Changes to a nanobody against CopC

The target is the methionine-rich copper-binding protein CopC from Acinetobacter apis.

Target sequence: MLLIQKSFKKRRHVMLFISLIMASVSTFAHVHLASATPYANSFLNQQPQKITLHFSSDVVLTNVKLLNEEGHDIKLNHAFNHDLKKTFHIAVPHLNSGRYIVRLSIAEKGGHDMHSEYSFSVR

Starting nanobody, numbered sequentially along the chain: QVQLQESGGGLVQAGGSLRLSCAASGTISGFGNMGWYRQAPGKERELVAGISTVGRTNYADSVKGRFTISRDNAKNTVYLQMNSLKPEDTAVYYCAVSGFYLSRDGSGTEYWGQGTQVTVSS

Modelled complex:
């Protein structure tokens, strides 16, 4: 009885350790979108003035689009350049009540294009 | 820190169905794209299906019309309904999460599950 319990505890600790190591290896240091305002999946009571994007490392913002729920583009007067930075501010026009999708593209130093999207709503 | 817990794999006859589930624990960002990769013995890992936080889906050509990806954002769970299974679908299936669209080879993926075996017998 005691040897069996000892064996099960040893296997459980080894499995937990292996699981933790596997999780650590799967978190390779790549750029990610650290935060945005308006926050992803948020519901706003007021018209937002801008979209702010924060990345975990310096990137080039190569594209940003704002779409309404019907998929129509909302024109953004944002001038794209090749600046490497972590934070971007994009002015938005007046937004009617509804759901909006932000689509964005970035490039790391080294030329890999990466794409993401998220939504927010205006009440 | 996100941990991915997969379930629903197993042995099934050709023509059968399986439903894979992957629950994410911890804080998943509102930018989290979720999806499934698979790797058969002697083959490279390939994207099977992906779904964005807004519900946009994409599928490998080999599974279109047979597999359906879905997600429950309230439960941080992604599902893969696999119908009309073929022996060539036999592989280890991996759940994946990334702040960006899932790439075909899995490069840039932030979090991986441990994998669940799917075996389709003829």
């Amino acid at each position: 009885m005691l040897l069996i319990q000892k064996s099960f505890k040893k296997r459980r600790h080894v499995m937990l350790f292996i699981s933790l190591i596997m999780a650590s290896v799967s978190t390779f240091a790549h750029v990610h979108l650290a935060s945005a305002t308006p926050y992803a999946n948020s519901f706003l009571n007021q018209q937002p003035q801008k979209i702010t994007l924060h990345f975990s490392s310096d990137v080039v913002l190569t594209n940003v689009k704002l779409l309404n729920e019907e998929g129509h583009d909302i024109k953004l007067n944002h001038a794209f350049n090749h600046d490497l930075k972590k934070t971007f501010h994009i002015a938005v026009p007046h937004l009617n009540s509804g759901r909006y999708i932000v689509r964005l593209s970035i490039a790391e130093k080294g030329g890999h294009d990466m794409h993401s999207e998220y939504s927010f709503s205006v009440r | 820190q996100v941990q991915l817990q997969e379930s629903g794999g197993g042995l099934v006859q050709a023509g059968g169905s399986l439903r894979l589930s992957c629950a994410a624990s911890g804080t998943i960002s509102g930018f989290g794209n979720m999806g499934w990769y698979r790797q058969a013995p002697g083959k490279e890992r390939e994207l099977v299906a992906g779904i964005s936080t807004v519900g946009r889906t994409n599928y490998a050509d080999s599974v279109k019309g047979r597999f359906t990806i879905s997600r429950d954002n309230a439960k941080n769970t992604v599902y893969l309904q696999m119908n009309s299974l073929k022996p060539e679908d036999t592989a280890v299936y991996y759940c994946a999460v990334s702040g960006f669209y899932l790439s075909r080879d899995g490069s840039g993926t932030e979090y991986w599950g441990q994998g669940t075996q799917v075996t389709v017998s003829s």

Every structure and effect on binding here is a computed prediction, plausible perhaps, but never measured.

1. Is the binder predicted to be weaker or stronger with Gly108Ala? Prediction: much weaker, so the starting design remains the incumbent. Gly108, in the binder's CDR3, only grazes target His30, yet with alanine there the binder cannot be placed reliably on the target. So slight a contact does not explain the loss. The loop may need a backbone shape that glycine adopts more easily than other residues.

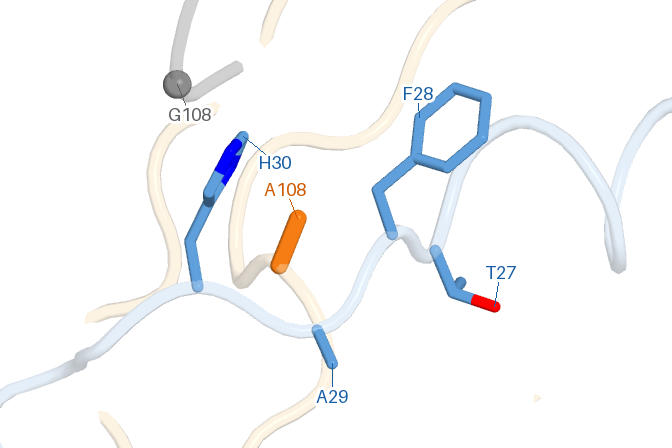
Gly108Ala near target Phe28, Ala29 and His30, with the old side chain gray, the new one orange and target residues blue. Dashes in these pictures mark polar contacts in a single prediction; the description keeps to bonds found in a majority of the models.

2. Should Phe100Asp+Gly108Tyr make the binder stickier to the target? Prediction: no, far less sticky, and the incumbent stays. Phe100, also in CDR3, rests against target Val31, His32, Ile106, Met114, His115 and Ser116. The mutant has no dependable binding mode. Aspartate would put a charge on a partly greasy surface, but Gly108 is lost too, so the blame cannot be assigned.

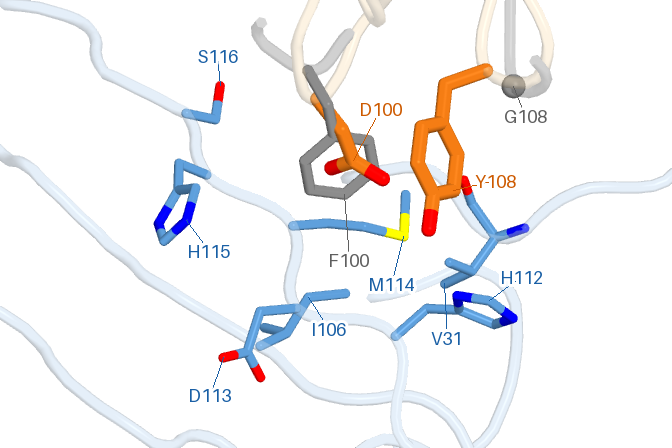
Phe100Asp+Gly108Tyr with target Val31, Ile106, Met114 and His115.

3. Is the Phe31Pro+Gly99Ile mutant expected to keep, gain or lose binding? Prediction: likely to lose a great deal, and both changes are dropped. The binder's Phe31, in CDR1, lies against target Leu33, Ser35, Ala36, Ala40 and Tyr118, while its Gly99, in CDR3, makes a backbone hydrogen bond to target Ser116. The mutant's position is uncertain. Proline removes an aromatic ring and isoleucine may crowd a close approach; either could be responsible.

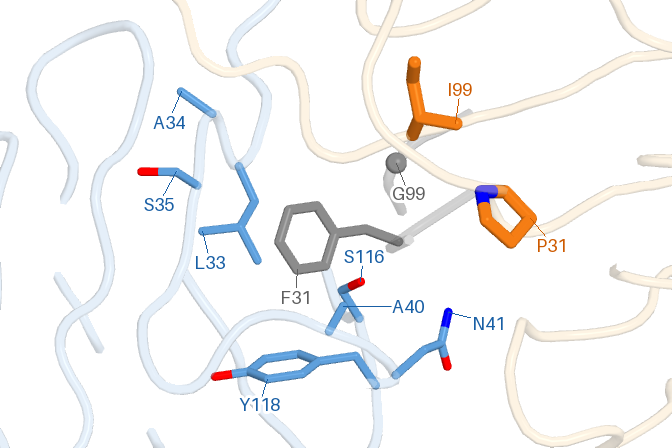
Phe31Pro+Gly99Ile with target Leu33, Ser35, Ala40, Ser116 and Tyr118.

4. Is Thr53Ser a predicted upgrade? Prediction: yes, an upgrade, and this mutant becomes the incumbent. Thr53, in the binder's CDR2, only brushes target Glu117 and Tyr118, whereas serine forms a hydrogen bond to the backbone of Glu117. Both side chains carry a hydroxyl, so shedding threonine's methyl group probably lets that hydroxyl turn toward the target strand.

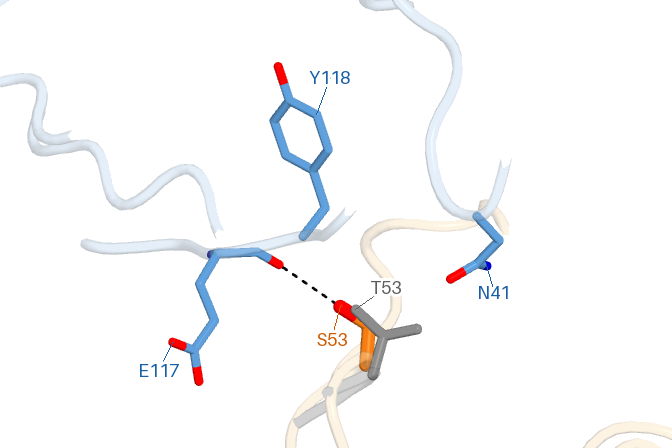
Thr53Ser with target Asn41, Glu117 and Tyr118.

5. Weaker or stronger, as modelled: the binder with Phe100Tyr? Prediction: much weaker, leaving the incumbent in place. The phenylalanine ring sits between the target loop bearing Val31 and His32 and the strand residues Ile106 and Met114 to Ser116. With tyrosine, no trustworthy arrangement emerges. The only addition is a hydroxyl at the ring's tip, which may find no room or no hydrogen-bond partner in that direction.

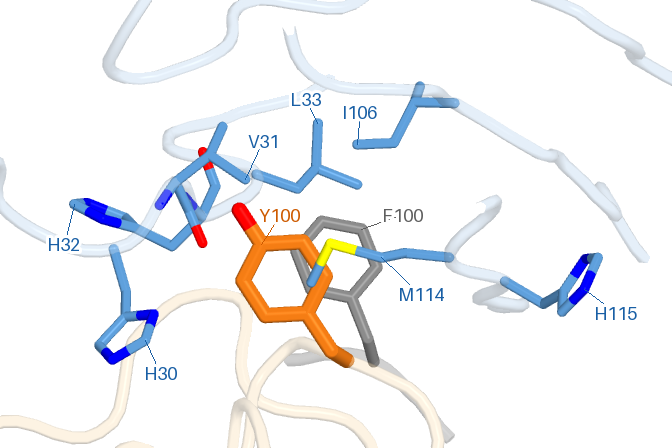
Phe100Tyr with target Val31, His32, Ile106, Met114 and His115.

6. Is Phe100Trp expected to make the binder stickier? Prediction: yes, stickier, and it joins Thr53Ser in the new incumbent. Tryptophan keeps phenylalanine's contacts, reaches target Phe55 and Leu104 as well, and hydrogen-bonds to the backbone of target Val31. The broader ring seems to fill the hydrophobic site more completely, and its NH group, unlike tyrosine's hydroxyl, appears well placed to meet a partner.

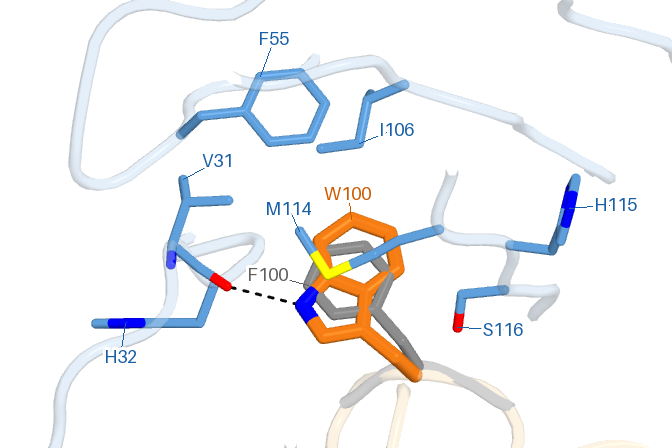
Phe100Trp with target Val31, His32, Phe55, Ile106 and Met114.

7. Should the Val54Ser mutant keep, gain or lose binding to the target? Prediction: likely to lose heavily, so valine stays. In the incumbent, this CDR2 residue nestles against target Ile101, Glu117 and Tyr118. With serine, the binder finds no convincing seat. A small polar side chain presumably cannot cover the nonpolar parts of these strand residues as valine's branched hydrocarbon does.

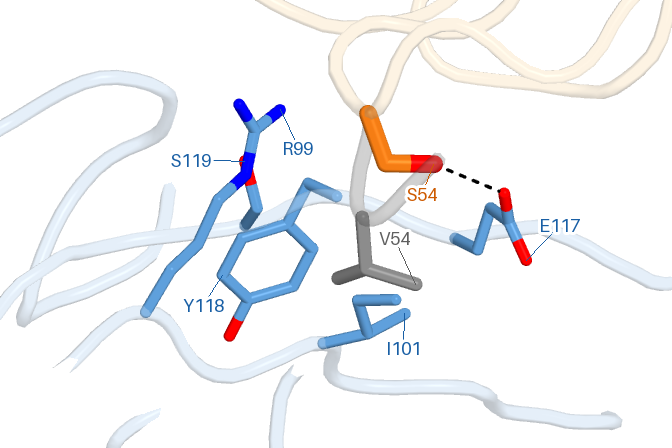
Val54Ser with target Ile101, Glu117, Tyr118 and Ser119.

8. Is Arg56Lys+Trp100Val expected to be an upgrade? Prediction: no, a steep downgrade, and neither change is kept. Arg56, in the binder's CDR2, forms a salt bridge with target Glu117 while touching the like-charged target Arg103. The mutant has no well-defined docking. Lysine preserves the charge with a different geometry, and valine gives up tryptophan's reach and hydrogen bond. The latter looks the more drastic change, but neither is tested alone.

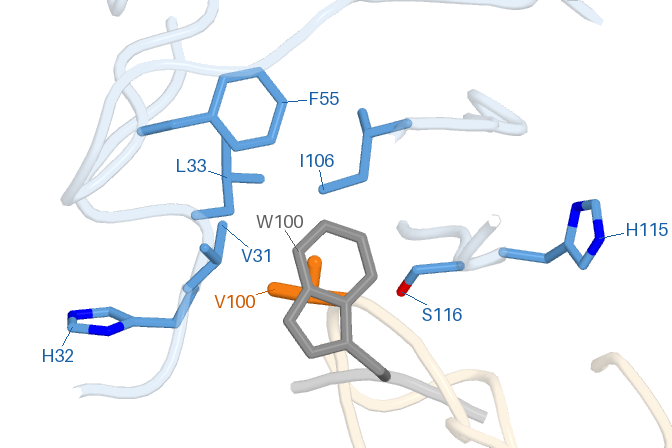
Trp100Val, one of this mutant's changes, with target Val31, His32, Phe55 and Ile106.

9. Does the binder come out weaker or stronger in prediction with Trp100His? Prediction: much weaker, and the incumbent holds. Tryptophan both bonds to the backbone of target Val31 and reaches Phe55 and Leu104; with histidine, the whole placement becomes doubtful. Histidine also offers a ring NH, but it is smaller and more polar, which suggests that a hydrogen-bond donor is not enough without a broad nonpolar face.

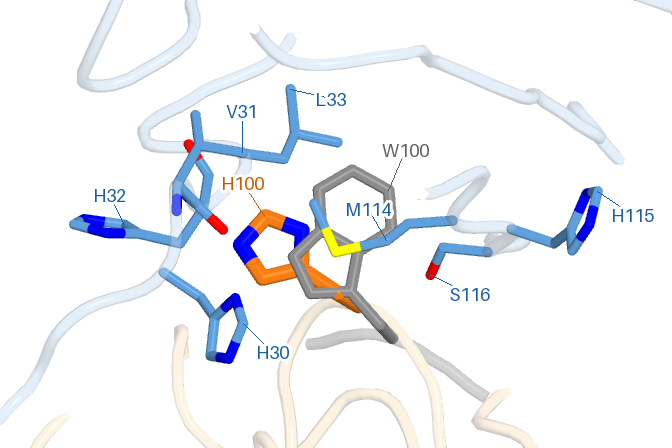
Trp100His with target Val31, His32, Met114 and His115.

10. Is Trp100Ser predicted to make the binder stickier? Prediction: no, far less sticky, so tryptophan is retained. No reliable complex is modelled. Serine is too short to span the space from target Val31 to Leu104 and Ile106, and its hydroxyl is probably a poor substitute for a ring among these hydrophobic side chains.

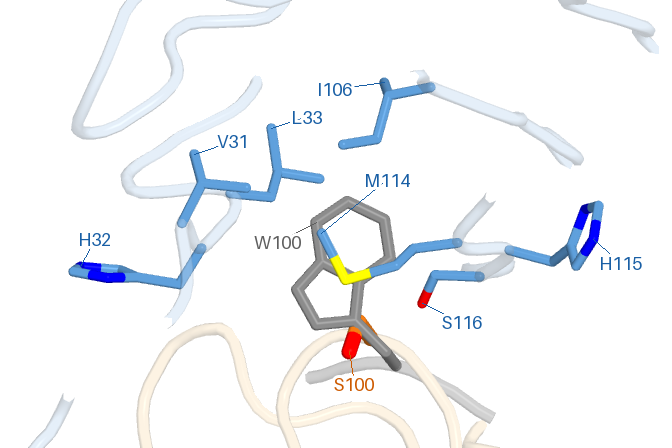
Trp100Ser with target Val31, His32, Ile106 and Met114.

11. Would the Trp100Met mutant be expected to keep, gain or lose binding? Prediction: likely to lose much of it, and the incumbent is unchanged. Methionine still touches target His32, Ile106, Met114, His115 and Ser116, but it loses Val31, Phe55, Leu104 and the hydrogen bond. Elsewhere, the binder's Glu110 gains contact and a hydrogen bond with target His32, which does not make up the difference. Hydrophobicity alone appears insufficient: a slim, flexible chain fills this site less well than a broad, flat ring.

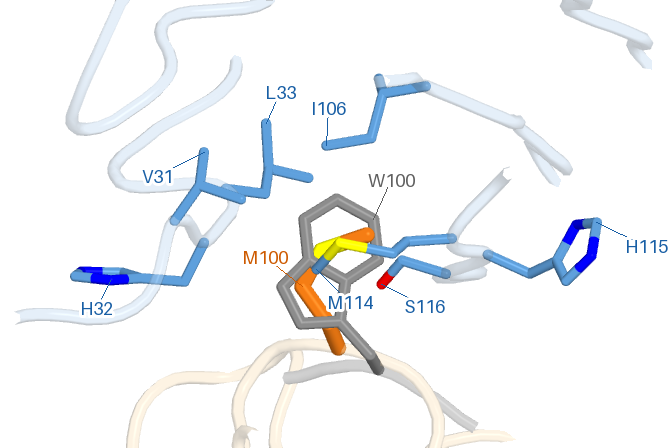
Trp100Met with target Val31, His32, Ile106, Met114 and His115.

12. Is Phe31His+Val54Arg a predicted upgrade? Prediction: no, a large downgrade, and both changes are discarded. The binder's Phe31 covers the target patch around Leu33, Ala36 and Tyr118, and its Val54 covers target Ile101, Glu117 and Tyr118. Where the mutant sits is unresolved. Both changes put polar groups in place of nonpolar ones, and arginine adds bulk and charge too, but their effects cannot be separated.

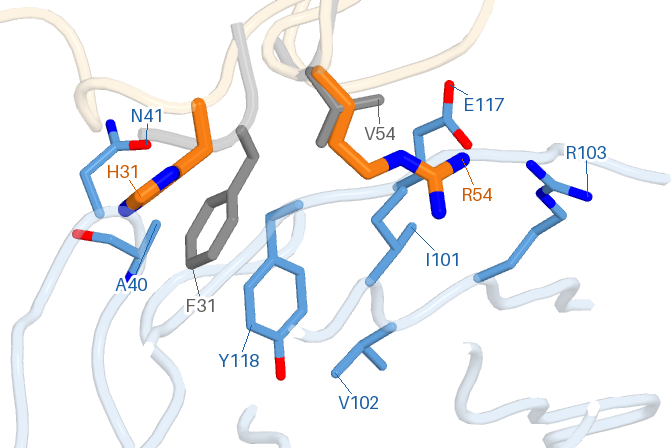
Phe31His+Val54Arg with target Ala40, Ile101, Arg103, Glu117 and Tyr118.

13. Weaker or stronger, as computed: the binder with Val54Ser+Trp100Phe? Prediction: much weaker, so the incumbent stands. The binder gives up valine's fit against target Ile101 and Tyr118 and tryptophan's bond to target Val31, and it no longer docks with any certainty. Phenylalanine at position 100 supports a complex in mutant 4, which differs from this one only in having Val54. Serine is therefore the likely main cause, in agreement with mutant 7.

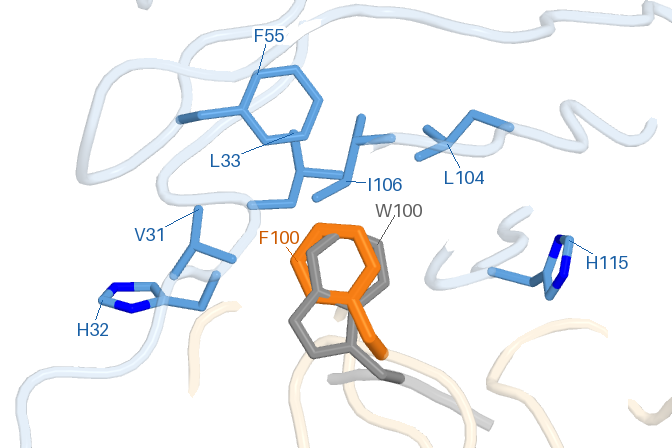
Trp100Phe, one of this mutant's changes, with target Val31, His32, Phe55, Leu104 and Ile106.

14. Should Trp100Gly make the binder stickier to the target? Prediction: no, far less sticky, and the change is set aside. Glycine removes the side chain that links target Val31 and His32 with Leu104, Ile106 and Met114, and no credible binding mode remains. The site would be left empty and CDR3 may become floppier, consistent with this ring serving as an anchor.

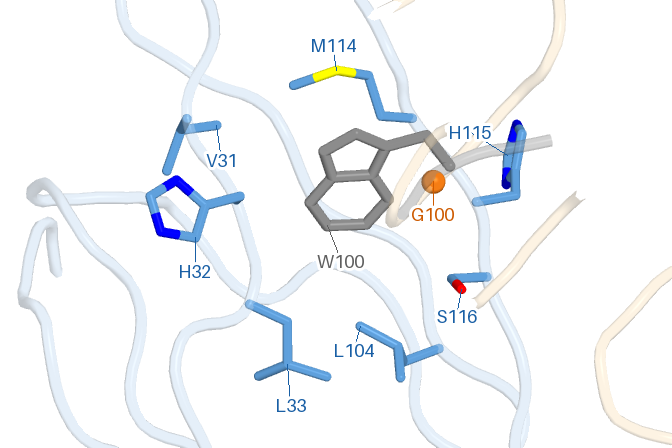
Trp100Gly with target Val31, His32, Leu104 and Met114.

15. Is the Val54Gln mutant expected to keep, gain or lose binding? Prediction: likely to lose it by a wide margin, so Val54 remains. Valine's contacts with target Ile101, Glu117 and Tyr118 give way to an uncertain placement. Glutamine is longer than valine and serine is smaller, yet both fare badly. Their shared polarity suggests that this spot prefers a nonpolar group, though valine's branched shape may matter too.

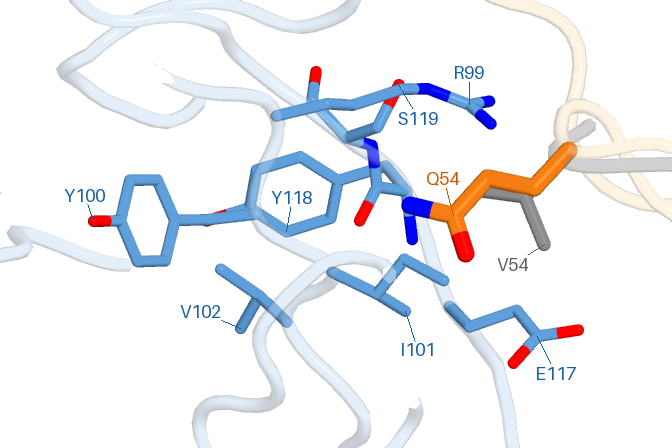
Val54Gln with target Arg99, Ile101, Glu117, Tyr118 and Ser119.

16. Is Ser52Asn expected to be an upgrade? Prediction: no, a severe downgrade, and the incumbent carries on. Ser52, in the binder's CDR2, sits against target Glu117 and hydrogen-bonds to it. With asparagine, the modelled complex is unreliable. An amide can also donate hydrogen bonds, but it is bulkier and presents them farther out, probably a poor fit where the binder's Ser53 and Arg56 already gather around the same glutamate.

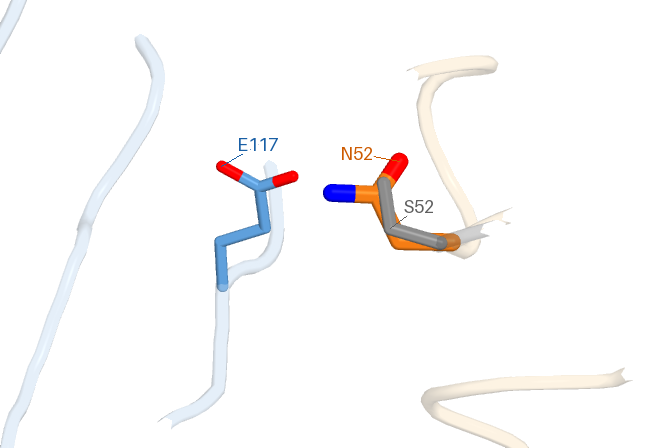
Ser52Asn with target Glu117.

17. Is the binder predicted to be weaker or stronger with Gly30Val+Gly32Ser? Prediction: stronger, and this mutant becomes the incumbent. In the binder's CDR1, Gly30 only skims target Ala40, Asn41 and Tyr118, while valine settles against Ala40. Position 32 has no lasting target contact as either glycine or serine. The new nonpolar contact may help, and replacing glycines may steady the loop, but neither change can be credited alone.

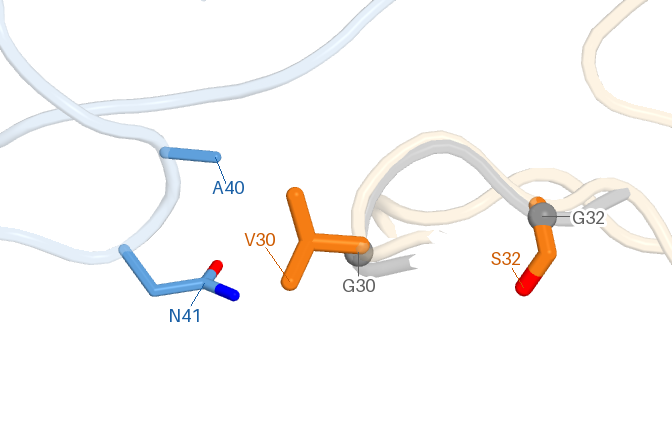
Gly30Val+Gly32Ser with target Ala40 and Asn41.

The best design overall is mutant 17, carrying Gly30Val+Gly32Ser+Thr53Ser+Phe100Trp. It is predicted to bind far better than the starting nanobody, with a confidently modelled interface.

Final sequence: QVQLQESGGGLVQAGGSLRLSCAASGTISVFSNMGWYRQAPGKERELVAGISSVGRTNYADSVKGRFTISRDNAKNTVYLQMNSLKPEDTAVYYCAVSGWYLSRDGSGTEYWGQGTQVTVSS

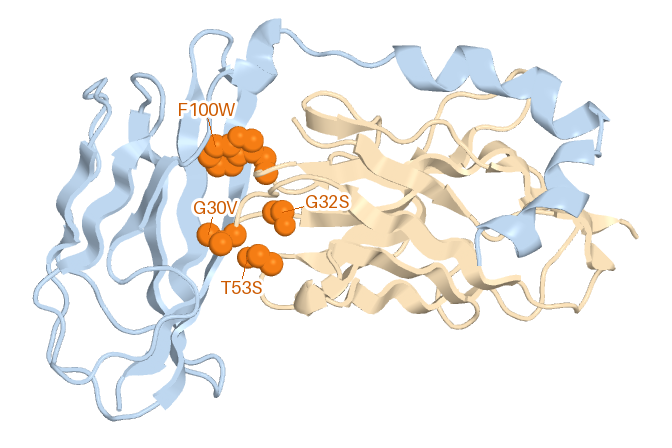
The whole final complex, with the target pale blue, the binder pale orange and side chains that differ from the start as orange spheres.

The predictions favor a binder that follows the target strand from Met114 to Ser119 and covers the hydrophobic surfaces beside it. At binder position 100 they favor a large, mostly nonpolar aromatic ring, best of all tryptophan, which reaches target Phe55 and Leu104 and bonds to the backbone of Val31. Phenylalanine serves less well, and tyrosine, histidine, methionine, serine and glycine are to be avoided. On either side, the binder's Gly99 and Tyr101 make backbone hydrogen bonds with target Ser116 and His115.

Around target Glu117, the predictions favor small hydroxyl side chains at binder positions 52 and 53: serine over asparagine at the first, and serine over threonine at the second. The binder's Arg56 supplies a salt bridge to the same glutamate. Position 54 does best with compact, nonpolar valine against target Tyr118, and poorly with polar replacements.

In CDR1, the favored design keeps Phe31 against target Leu33, Ala36 and Tyr118, and pairs Val30, which meets target Ala40, with Ser32. Phe31, Arg56 and Gly99 are only ever changed alongside other residues and Tyr101 is never changed, so the case for them rests mainly on their modelled contacts. The predictions also favor leaving the binder's Gly108 alone: it hardly meets the target, yet even alanine there is poorly tolerated.